Nanobody variants against a Burkholderia DUF3892 protein

A glutamate sits on a strand of the DUF3892 domain-containing protein from Burkholderia, a charged residue in a largely nonpolar site that also takes in the N-terminal loop.

The target sequence is: MGARLTMAAIQQIRCIKRTGQSARHEAISHIGGISPSHGARWKMDIPYVISELEAGRREFFIVVDGQAAEVTVAETPDGHKYLKTTRDTATLDCLLCLPECL

The starting nanobody sequence is: QVQLQESGGGLVQAGGSLRLSCTTSGRISDGLRVSWFRQAPGEEREFVGAISRVIGRTYYADSVKGRFTISRDNAKNTFYLQMNSLKTEDTAVYYCAAGNDADYSLADYVDYWGQGTQVTVSS

Predicted complex (target, then binder):
């Protein structure tokens, strides 16, 4: 057993940072939260988060109305990647329900 | 603040199966990850596998892949280790463990430990 076994870090997204007034996923520049073990605020830009999800190094979830949902990577037909949740609908992006990061 | 209680250990013949249970209680976070470890006499504690409570992604040590399956029942706050095709080298005390620090992914970072349950595989 010489190799280190790594598992994805699990992080709750508690807030977003917007770049404009759009009601679309493109309006989100960052996600953020609070480390449960350290109490420190963290913030990550969307390209970094996508890279971490695709590499399997991190898992993210949200809690909306008391219900947890997984955050995954989605792709537009023209190839642009963005974040979605397993509770999103055709008309609702649950990440946009989160408050702004301070 | 999370309590863990293992059950289901015992004596089983090689080639047999056994299912361990880990019941969690207390303040269960949505970010909780439950892991199984084992320790044979004279050896260091060895990671067996893990499952996240909300997402359900599983991880397995190479030594148990294909033989062991981890599952959960969130309604009962219970996690299971199904052990099939058991070998004598699977003999150990099995521990369930829990962590909820999103920044840590190594097996040795655990916030809470159970008391352990003995599994003995006879030839």
């Amino acid at each position: 057993m010489g190799a280190r076994l790594t598992m994805a870090a699990i992080q709750q997204i508690r807030c977003i940072k917007r770049t404009g007034q759009s009601a679309r996923h493109e309006a989100i520049s960052h996600i953020g939260g609070i480390s449960p073990s350290h109490g420190a605020r963290w913030k990550m830009d969307i390209p970094y988060v996508i890279s971490e999800l695709e590499a399997g190094r991190r898992e993210f979830f949200i809690v909306v109305d008391g219900q947890a949902a997984e955050v995954t990577v989605a792709e537009t037909p023209d190839g642009h990647k963005y974040l979605k949740t397993t509770r999103d609908t055709a008309t609702l992006d649950c990440l946009l329900c989160l408050p702004e990061c301070l | 603040q999370v309590q863990l209680q293992e059950s289901g250990g015992g004596l089983v013949q090689a080639g047999g199966s056994l299912r361990l249970s880990c019941t969690t209680s207390g303040r269960i976070s949505d970010g909780l990850r439950v892991s199984w470890f084992r320790q044979a006499p004279g050896e260091e504690r060895e990671f067996v596998g893990a499952i996240s409570r909300v997402i359900g992604r599983t991880y397995y040590a190479d030594s148990v892949k294909g033989r062991f399956t981890i599952s959960r029942d969130n309604a009962k706050n219970t996690f299971y280790l199904q052990m099939n095709s058991l070998k004598t080298e699977d003999t150990a005390v099995y521990y369930c463990a829990a962590g909820n620090d999103a920044d840590y992914s190594l097996a040795d970072y655990v916030d809470y430990w159970g008391q352990g349950t003995q599994v003995t595989v006879s030839s």

All structures and outcomes here are computed predictions, not measurements. Each candidate is made from, and compared with, the best design so far, called the reference. Mutations are always in the binder, and numbering runs sequentially along each chain rather than by an antibody scheme.

At the start, the binder's CDR2 loop lies against that glutamate, target E59. CDR1 meets target M7, I10 and F61, while CDR3 reaches target M7, I10, S35 and S37.

What do A102→I and S105→M do in CDR3? A102 rests on target I10 and shares a backbone hydrogen bond with it, while S105 bonds likewise to target M7. The candidate ranks worse. It has no reliable modelled position, but larger side chains may hinder the close approach that backbone pairing needs.

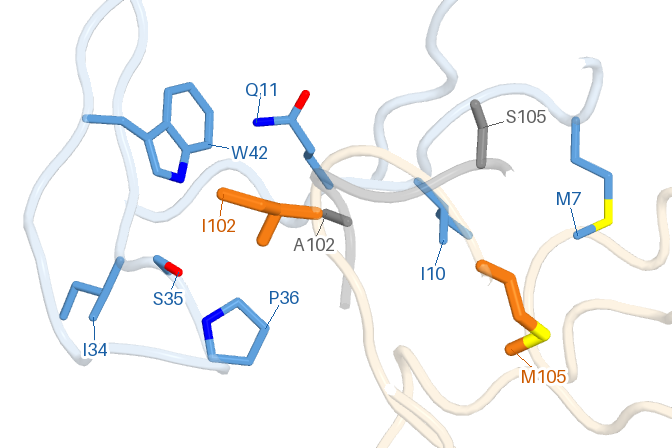
A102→I and S105→M near target M7, I10 and W42, with old side chains gray, new ones orange and target residues blue. Here and below, any dashes link polar atoms that lie close in one sampled model; the text follows the consensus of the predictions, so the two can differ.

How does the binder fare with G31→P and R57→E? G31 in CDR1 grazes target I10 and F61, and R57 in CDR2 forms a salt bridge with target E59. Predicted affinity falls sharply, and the binder's placement is uncertain. Repulsion between two glutamates is a plausible cause, though proline could also distort CDR1.

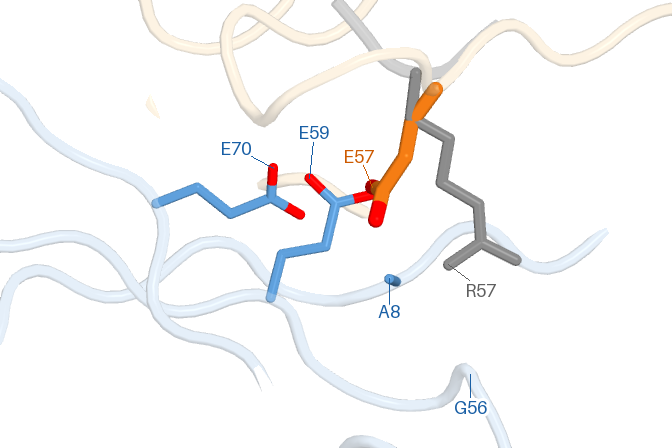
R57→E laid onto the reference pose, near target G56, E59 and E70.

What about R57→W alone, which trades the partner of target E59 for an aromatic ring? This comes out far behind in the prediction, with no dependable contacts to inspect. Tryptophan is bulky and cannot form the salt bridge, which suggests that a flexible, positive side chain suits this acidic spot.

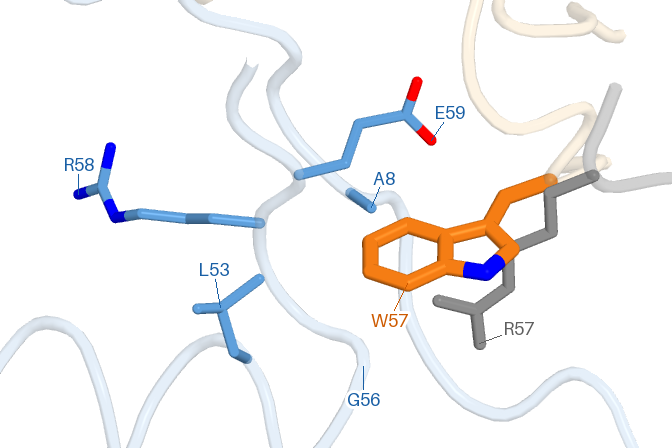
R57→W beside target L53, G56 and E59.

What follows from D103→G, which removes a CDR3 side chain at a position hydrogen-bonded to target S35? The ranking is essentially unchanged, and the reference stays. Glycine only brushes target A9, I10 and Q11. Either the lost bond matters little or added flexibility makes up for it.

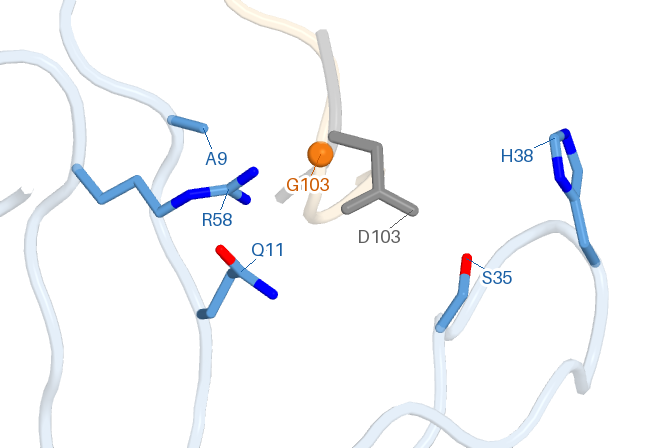
D103→G with target A9, Q11 and S35.

Where does a candidate with R33→V and A102→T rank? R33 in CDR1 lies against target M7 and I10 and hydrogen-bonds to the backbone of target A8, while A102 also meets target I10. It ranks far worse and cannot be placed with confidence. Valine lacks arginine's reach and side-chain donors, but crowding by the branched threonine may contribute too.

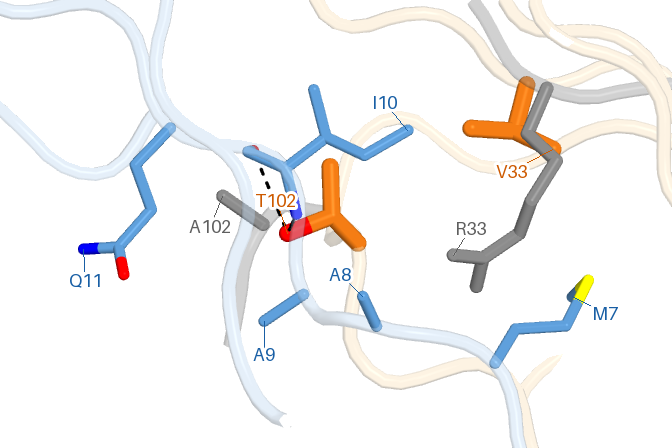
R33→V and A102→T along target M7, A8 and I10.

How do N100→Y, D101→Y and Y109→L compare with the reference? Of these CDR3 residues, only D101 has a steady contact, touching and hydrogen-bonding to target S37. Predicted affinity falls. No trustworthy pose shows why, so the cause could be that bond or a change in loop shape.

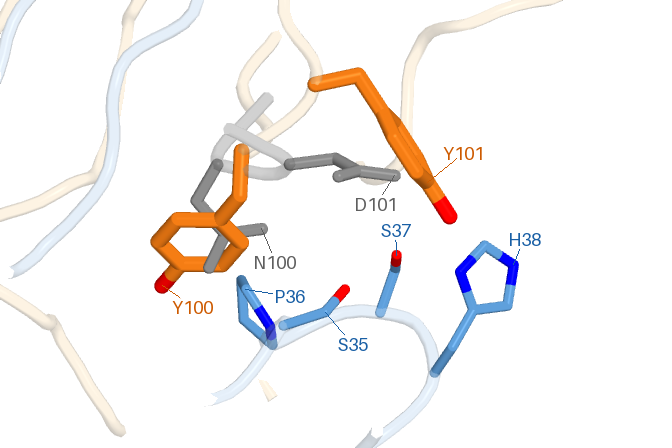
N100→Y and D101→Y near target P36, S37 and H38.

What happens with S29→F, I55→Y and D103→G together? S29 in CDR1 has no lasting contact, I55 in CDR2 rests on target E59 and E70, and D103 bonds to target S35. The candidate comes out ahead in the prediction and becomes the reference, with all three mutations carried forward.

Y55 keeps the old packing and adds hydrogen bonds to the backbone of target F60 and V71. G103 pairs with the backbone of target I10, while F29 finds no steady partner. Binder R57 also gains a bond to the backbone of target G56, and binder D30 and D101 touch target A68 and P36, respectively. Tyrosine's hydroxyl can both donate and accept a hydrogen bond, making it a likely contributor, but its effect is not isolated.

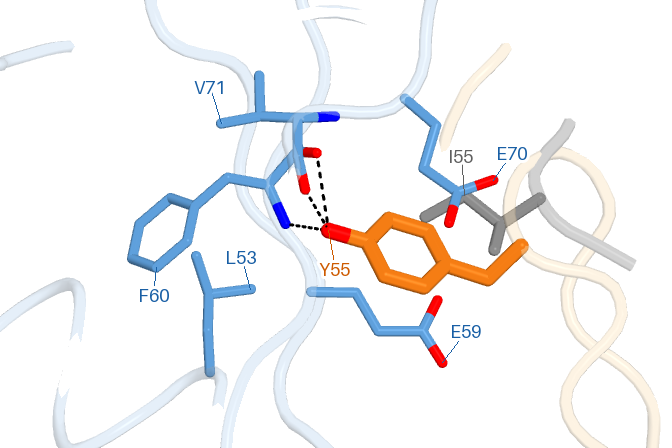
I55→Y among target E59, F60, E70 and V71.

What is the effect of Y59→L, D101→I and S105→L? Binder Y59 in CDR2 leans on target M7 and bonds to the backbone of target A8. D101 touches target P36 and S37, and S105 has no steady contact in this reference. The candidate ranks much lower, and its pose is unresolved. Losing the tyrosine's ring and hydroxyl may explain this, as may the two new nonpolar residues in CDR3.

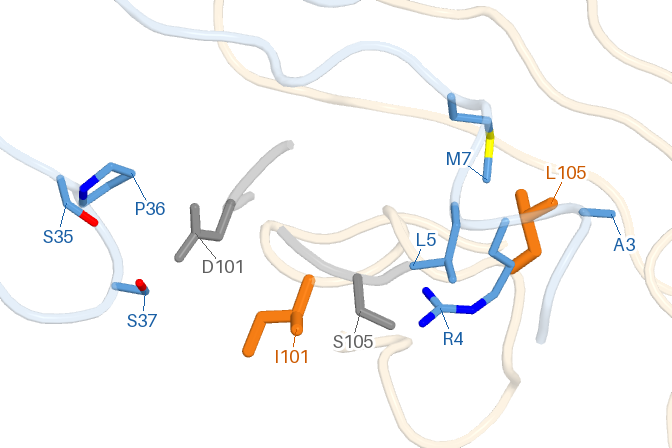
D101→I and S105→L laid onto the reference pose, near target L5, M7, P36 and S37.

What does A107→P do at a CDR3 position with no regular target contact? Predicted affinity drops steeply, and no reliable pose emerges. The contacts do not explain this. Proline restricts the backbone and removes an amide hydrogen, so it may upset the shape of the loop.

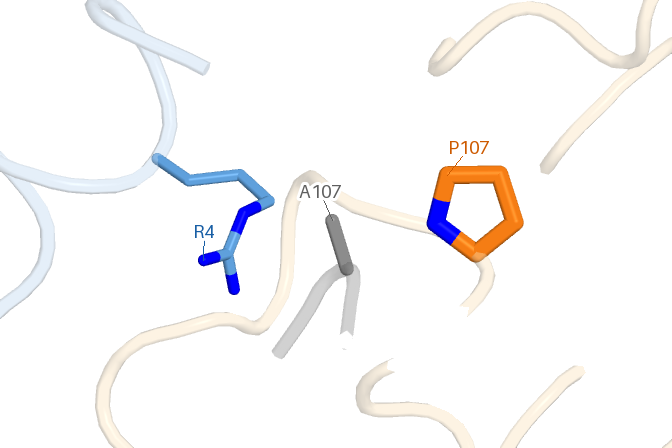
A107→P laid onto the reference pose, with target R4.

How does D108→Q fare, given that D108 in CDR3 forms a salt bridge with target R4? It comes out far behind in the prediction. Although the new geometry is uncertain, glutamine is polar but uncharged, so the result suggests that a negative charge is useful here.

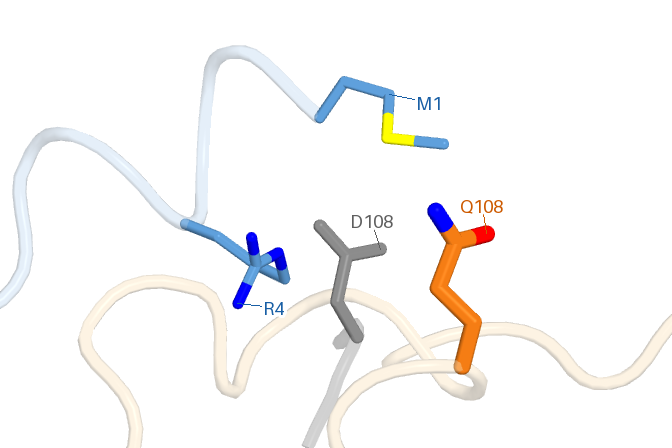
D108→Q laid onto the reference pose, near target M1 and R4.

What about Y59→M alone, replacing the tyrosine that meets target M7 and the backbone of target A8? It ranks far worse, without a convincing placement. Methionine offers nonpolar surface but neither a flat ring nor a hydroxyl, so hydrophobicity alone appears insufficient at this position.

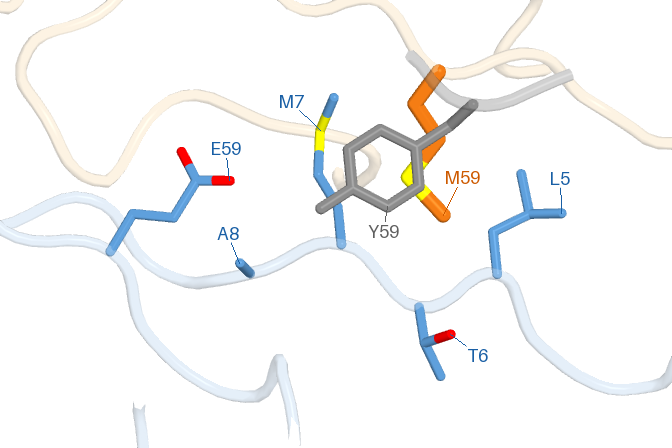
Y59→M beside target L5, M7 and A8.

Where do R33→L, A102→R and Y104→Q leave the binder? R33 contacts target M7, A8 and I10, A102 touches target I10, and Y104 in CDR3 rests on target S35. They leave it far behind in the prediction, with its position unclear. Leucine, like valine, cannot supply arginine's hydrogen bond, and position 102 again grows larger, but the three effects cannot be separated.

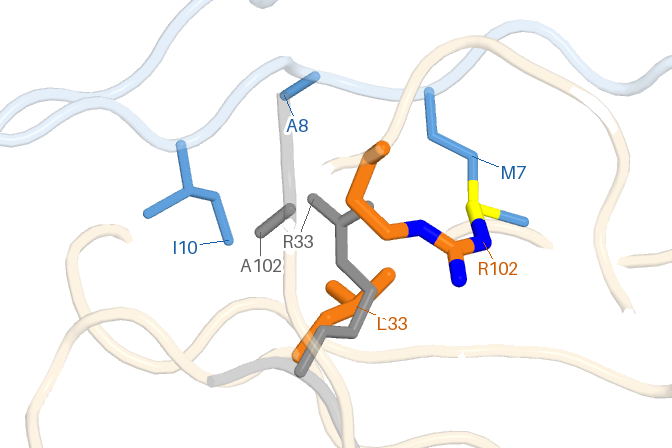
R33→L and A102→R with target M7, A8 and I10.

What comes of D30→L and A50→F? D30 in CDR1 lies against target F61 and A68, and A50 in CDR2 just reaches target M7. Predicted affinity falls a long way, and the complex cannot be modelled with confidence. Leucine seems compatible with those nonpolar neighbours, so crowding by phenylalanine is a reasonable but untested guess.

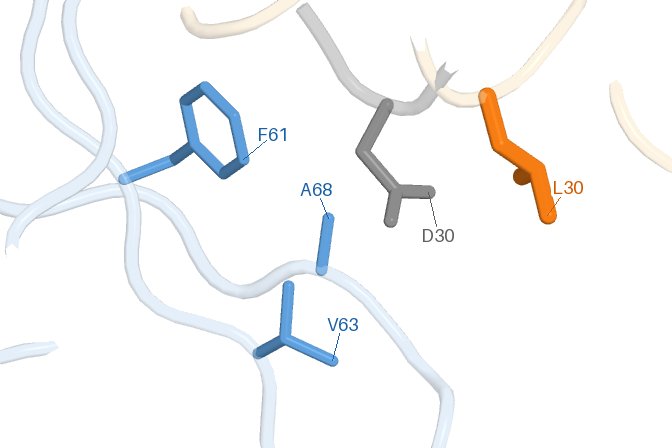
D30→L laid onto the reference pose, near target F61, V63 and A68.

How does G31→I rank, adding a branched side chain where glycine skims target I10 and F61? It ranks better and is carried forward as the reference. I31 itself makes no steady target contact. Instead, binder F29 now meets target V63, and binder L32 settles on target I10 and F61. Meanwhile binder D30 leaves target F61 and A68, and binder F47 loses target M7. The gain is probably indirect, with a reshaped CDR1 presenting nonpolar side chains to a nonpolar patch.

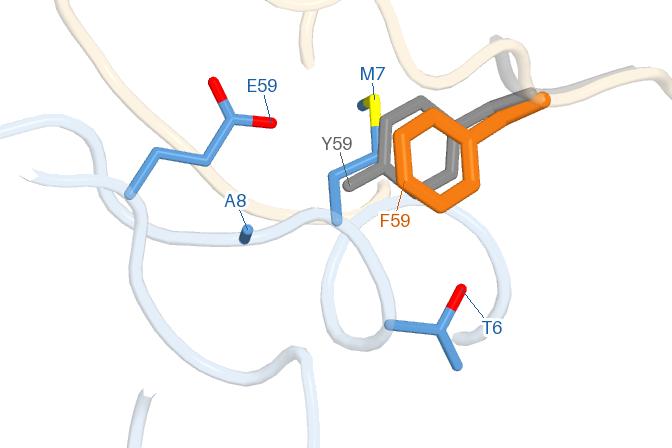
Y59→F laid onto the reference pose, near target M7, A8 and E59.

That comparison is with the design that still has G31, so what do Y59→F and D101→R do to that same design? There, Y59 meets target M7 and the backbone of target A8, and D101 touches target P36 and S37. This candidate ranks far lower and has no dependable pose. Phenylalanine keeps the ring but lacks the hydroxyl, which would fit a role for the bond to target A8, though the arginine could also be responsible.

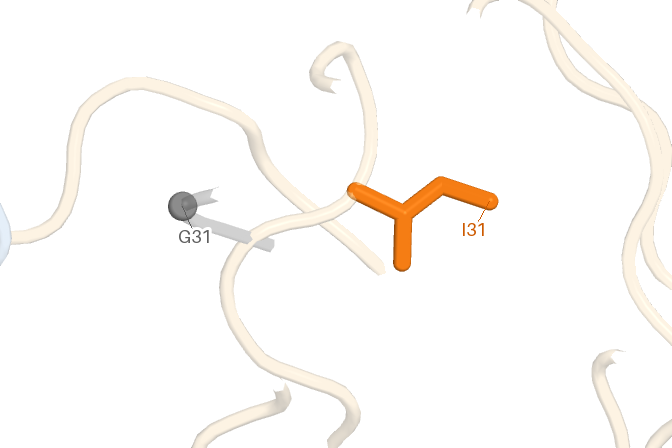
G31→I with the old binder laid onto the new pose and no target residue close enough to be drawn.

What do L106→G and D108→E do to the reference carrying I31? In its CDR3, L106 rests on target M7, and D108 no longer has a steady partner. Predicted affinity rises, and both mutations join the reference.

E108 forms a salt bridge with target R4, which G106 touches lightly. Binder D101, G103 and S105 gain backbone-to-backbone hydrogen bonds with target I10, M7 and L5, respectively, while D101 leaves target S37 and binder A102 stops packing against target I10. Glutamate's longer reach and glycine's flexibility may together let CDR3 line up along the target's N-terminal stretch.

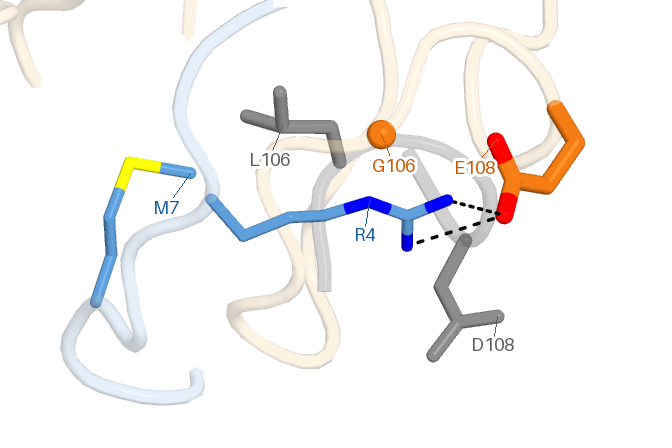
L106→G and D108→E near target R4 and M7.

How does a candidate with F29→R, Y55→L and Y59→I compare? F29 now lies on target F61 and V63. Y55 touches target L53, E59 and E70 and bonds to the backbone of target F60 and V71, while Y59 meets target M7 and A8. The candidate ranks far worse.

R29 has no steady contact. L55 still touches target E59 and E70, and I59 touches target L5 and M7, but the tyrosines' hydrogen bonds are gone. Binder R57 trades its bond to target G56 for a salt bridge with target E70, which binder V54 no longer touches. The remaining packing apparently cannot make up for the lost rings and bonds.

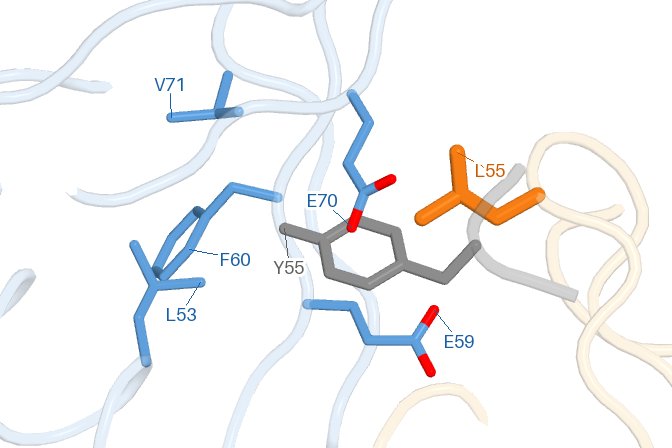
Y55→L among target L53, E59, F60, E70 and V71.

What results from I28→Q, S52→L and A102→Y? I28 in CDR1 grazes target G66, S52 in CDR2 hydrogen-bonds to target E59, and A102 brushes target M7 and A9. Predicted affinity falls greatly, and the pose is uncertain. Leucine cannot keep serine's bond and tyrosine may be too large at position 102, though neither is tested alone.

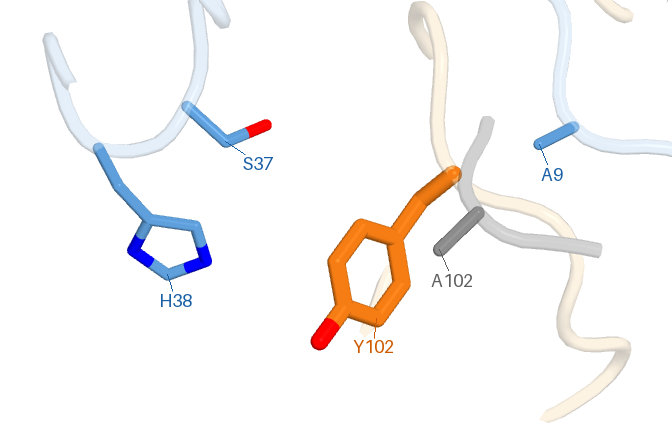
A102→Y near target A9, S37 and H38.

The best design overall carries S29→F, G31→I, I55→Y, D103→G, L106→G and D108→E. It ranks far better than the start, and its interface is predicted with confidence.

Its sequence is: QVQLQESGGGLVQAGGSLRLSCTTSGRIFDILRVSWFRQAPGEEREFVGAISRVYGRTYYADSVKGRFTISRDNAKNTFYLQMNSLKTEDTAVYYCAAGNDAGYSGAEYVDYWGQGTQVTVSS

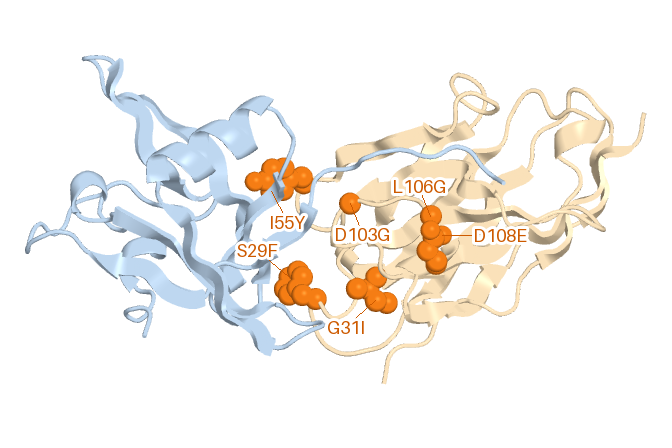
The whole final complex, with the target pale blue, the binder pale orange and side chains that differ from the start as orange spheres.

The predictions favor a binder that hydrogen-bonds to this target's backbone while covering the side chains nearby. Tyrosine at binder position 55 does so at target F60 and V71, and binder R33 and Y59 do so at target A8 while packing against target M7. Around target E59, they favor a small hydrogen-bonding residue at binder position 52 and arginine at 57.

In CDR1, nonpolar F29 and L32 cover target I10, F61 and V63, apparently helped by I31, while framework F47 covers target L5 and M7. The favored CDR3 pairs its backbone with target L5, M7 and I10, has small residues at positions 102, 103, 105 and 106, and offers an acidic side chain at 108 to target R4.

The predictions most clearly disfavor tryptophan at binder position 57, methionine at 59, proline at 107 and glutamine at 108, each tested alone. Replacing binder R33 or enlarging A102 also looks unfavorable, though that evidence comes only from combined mutations.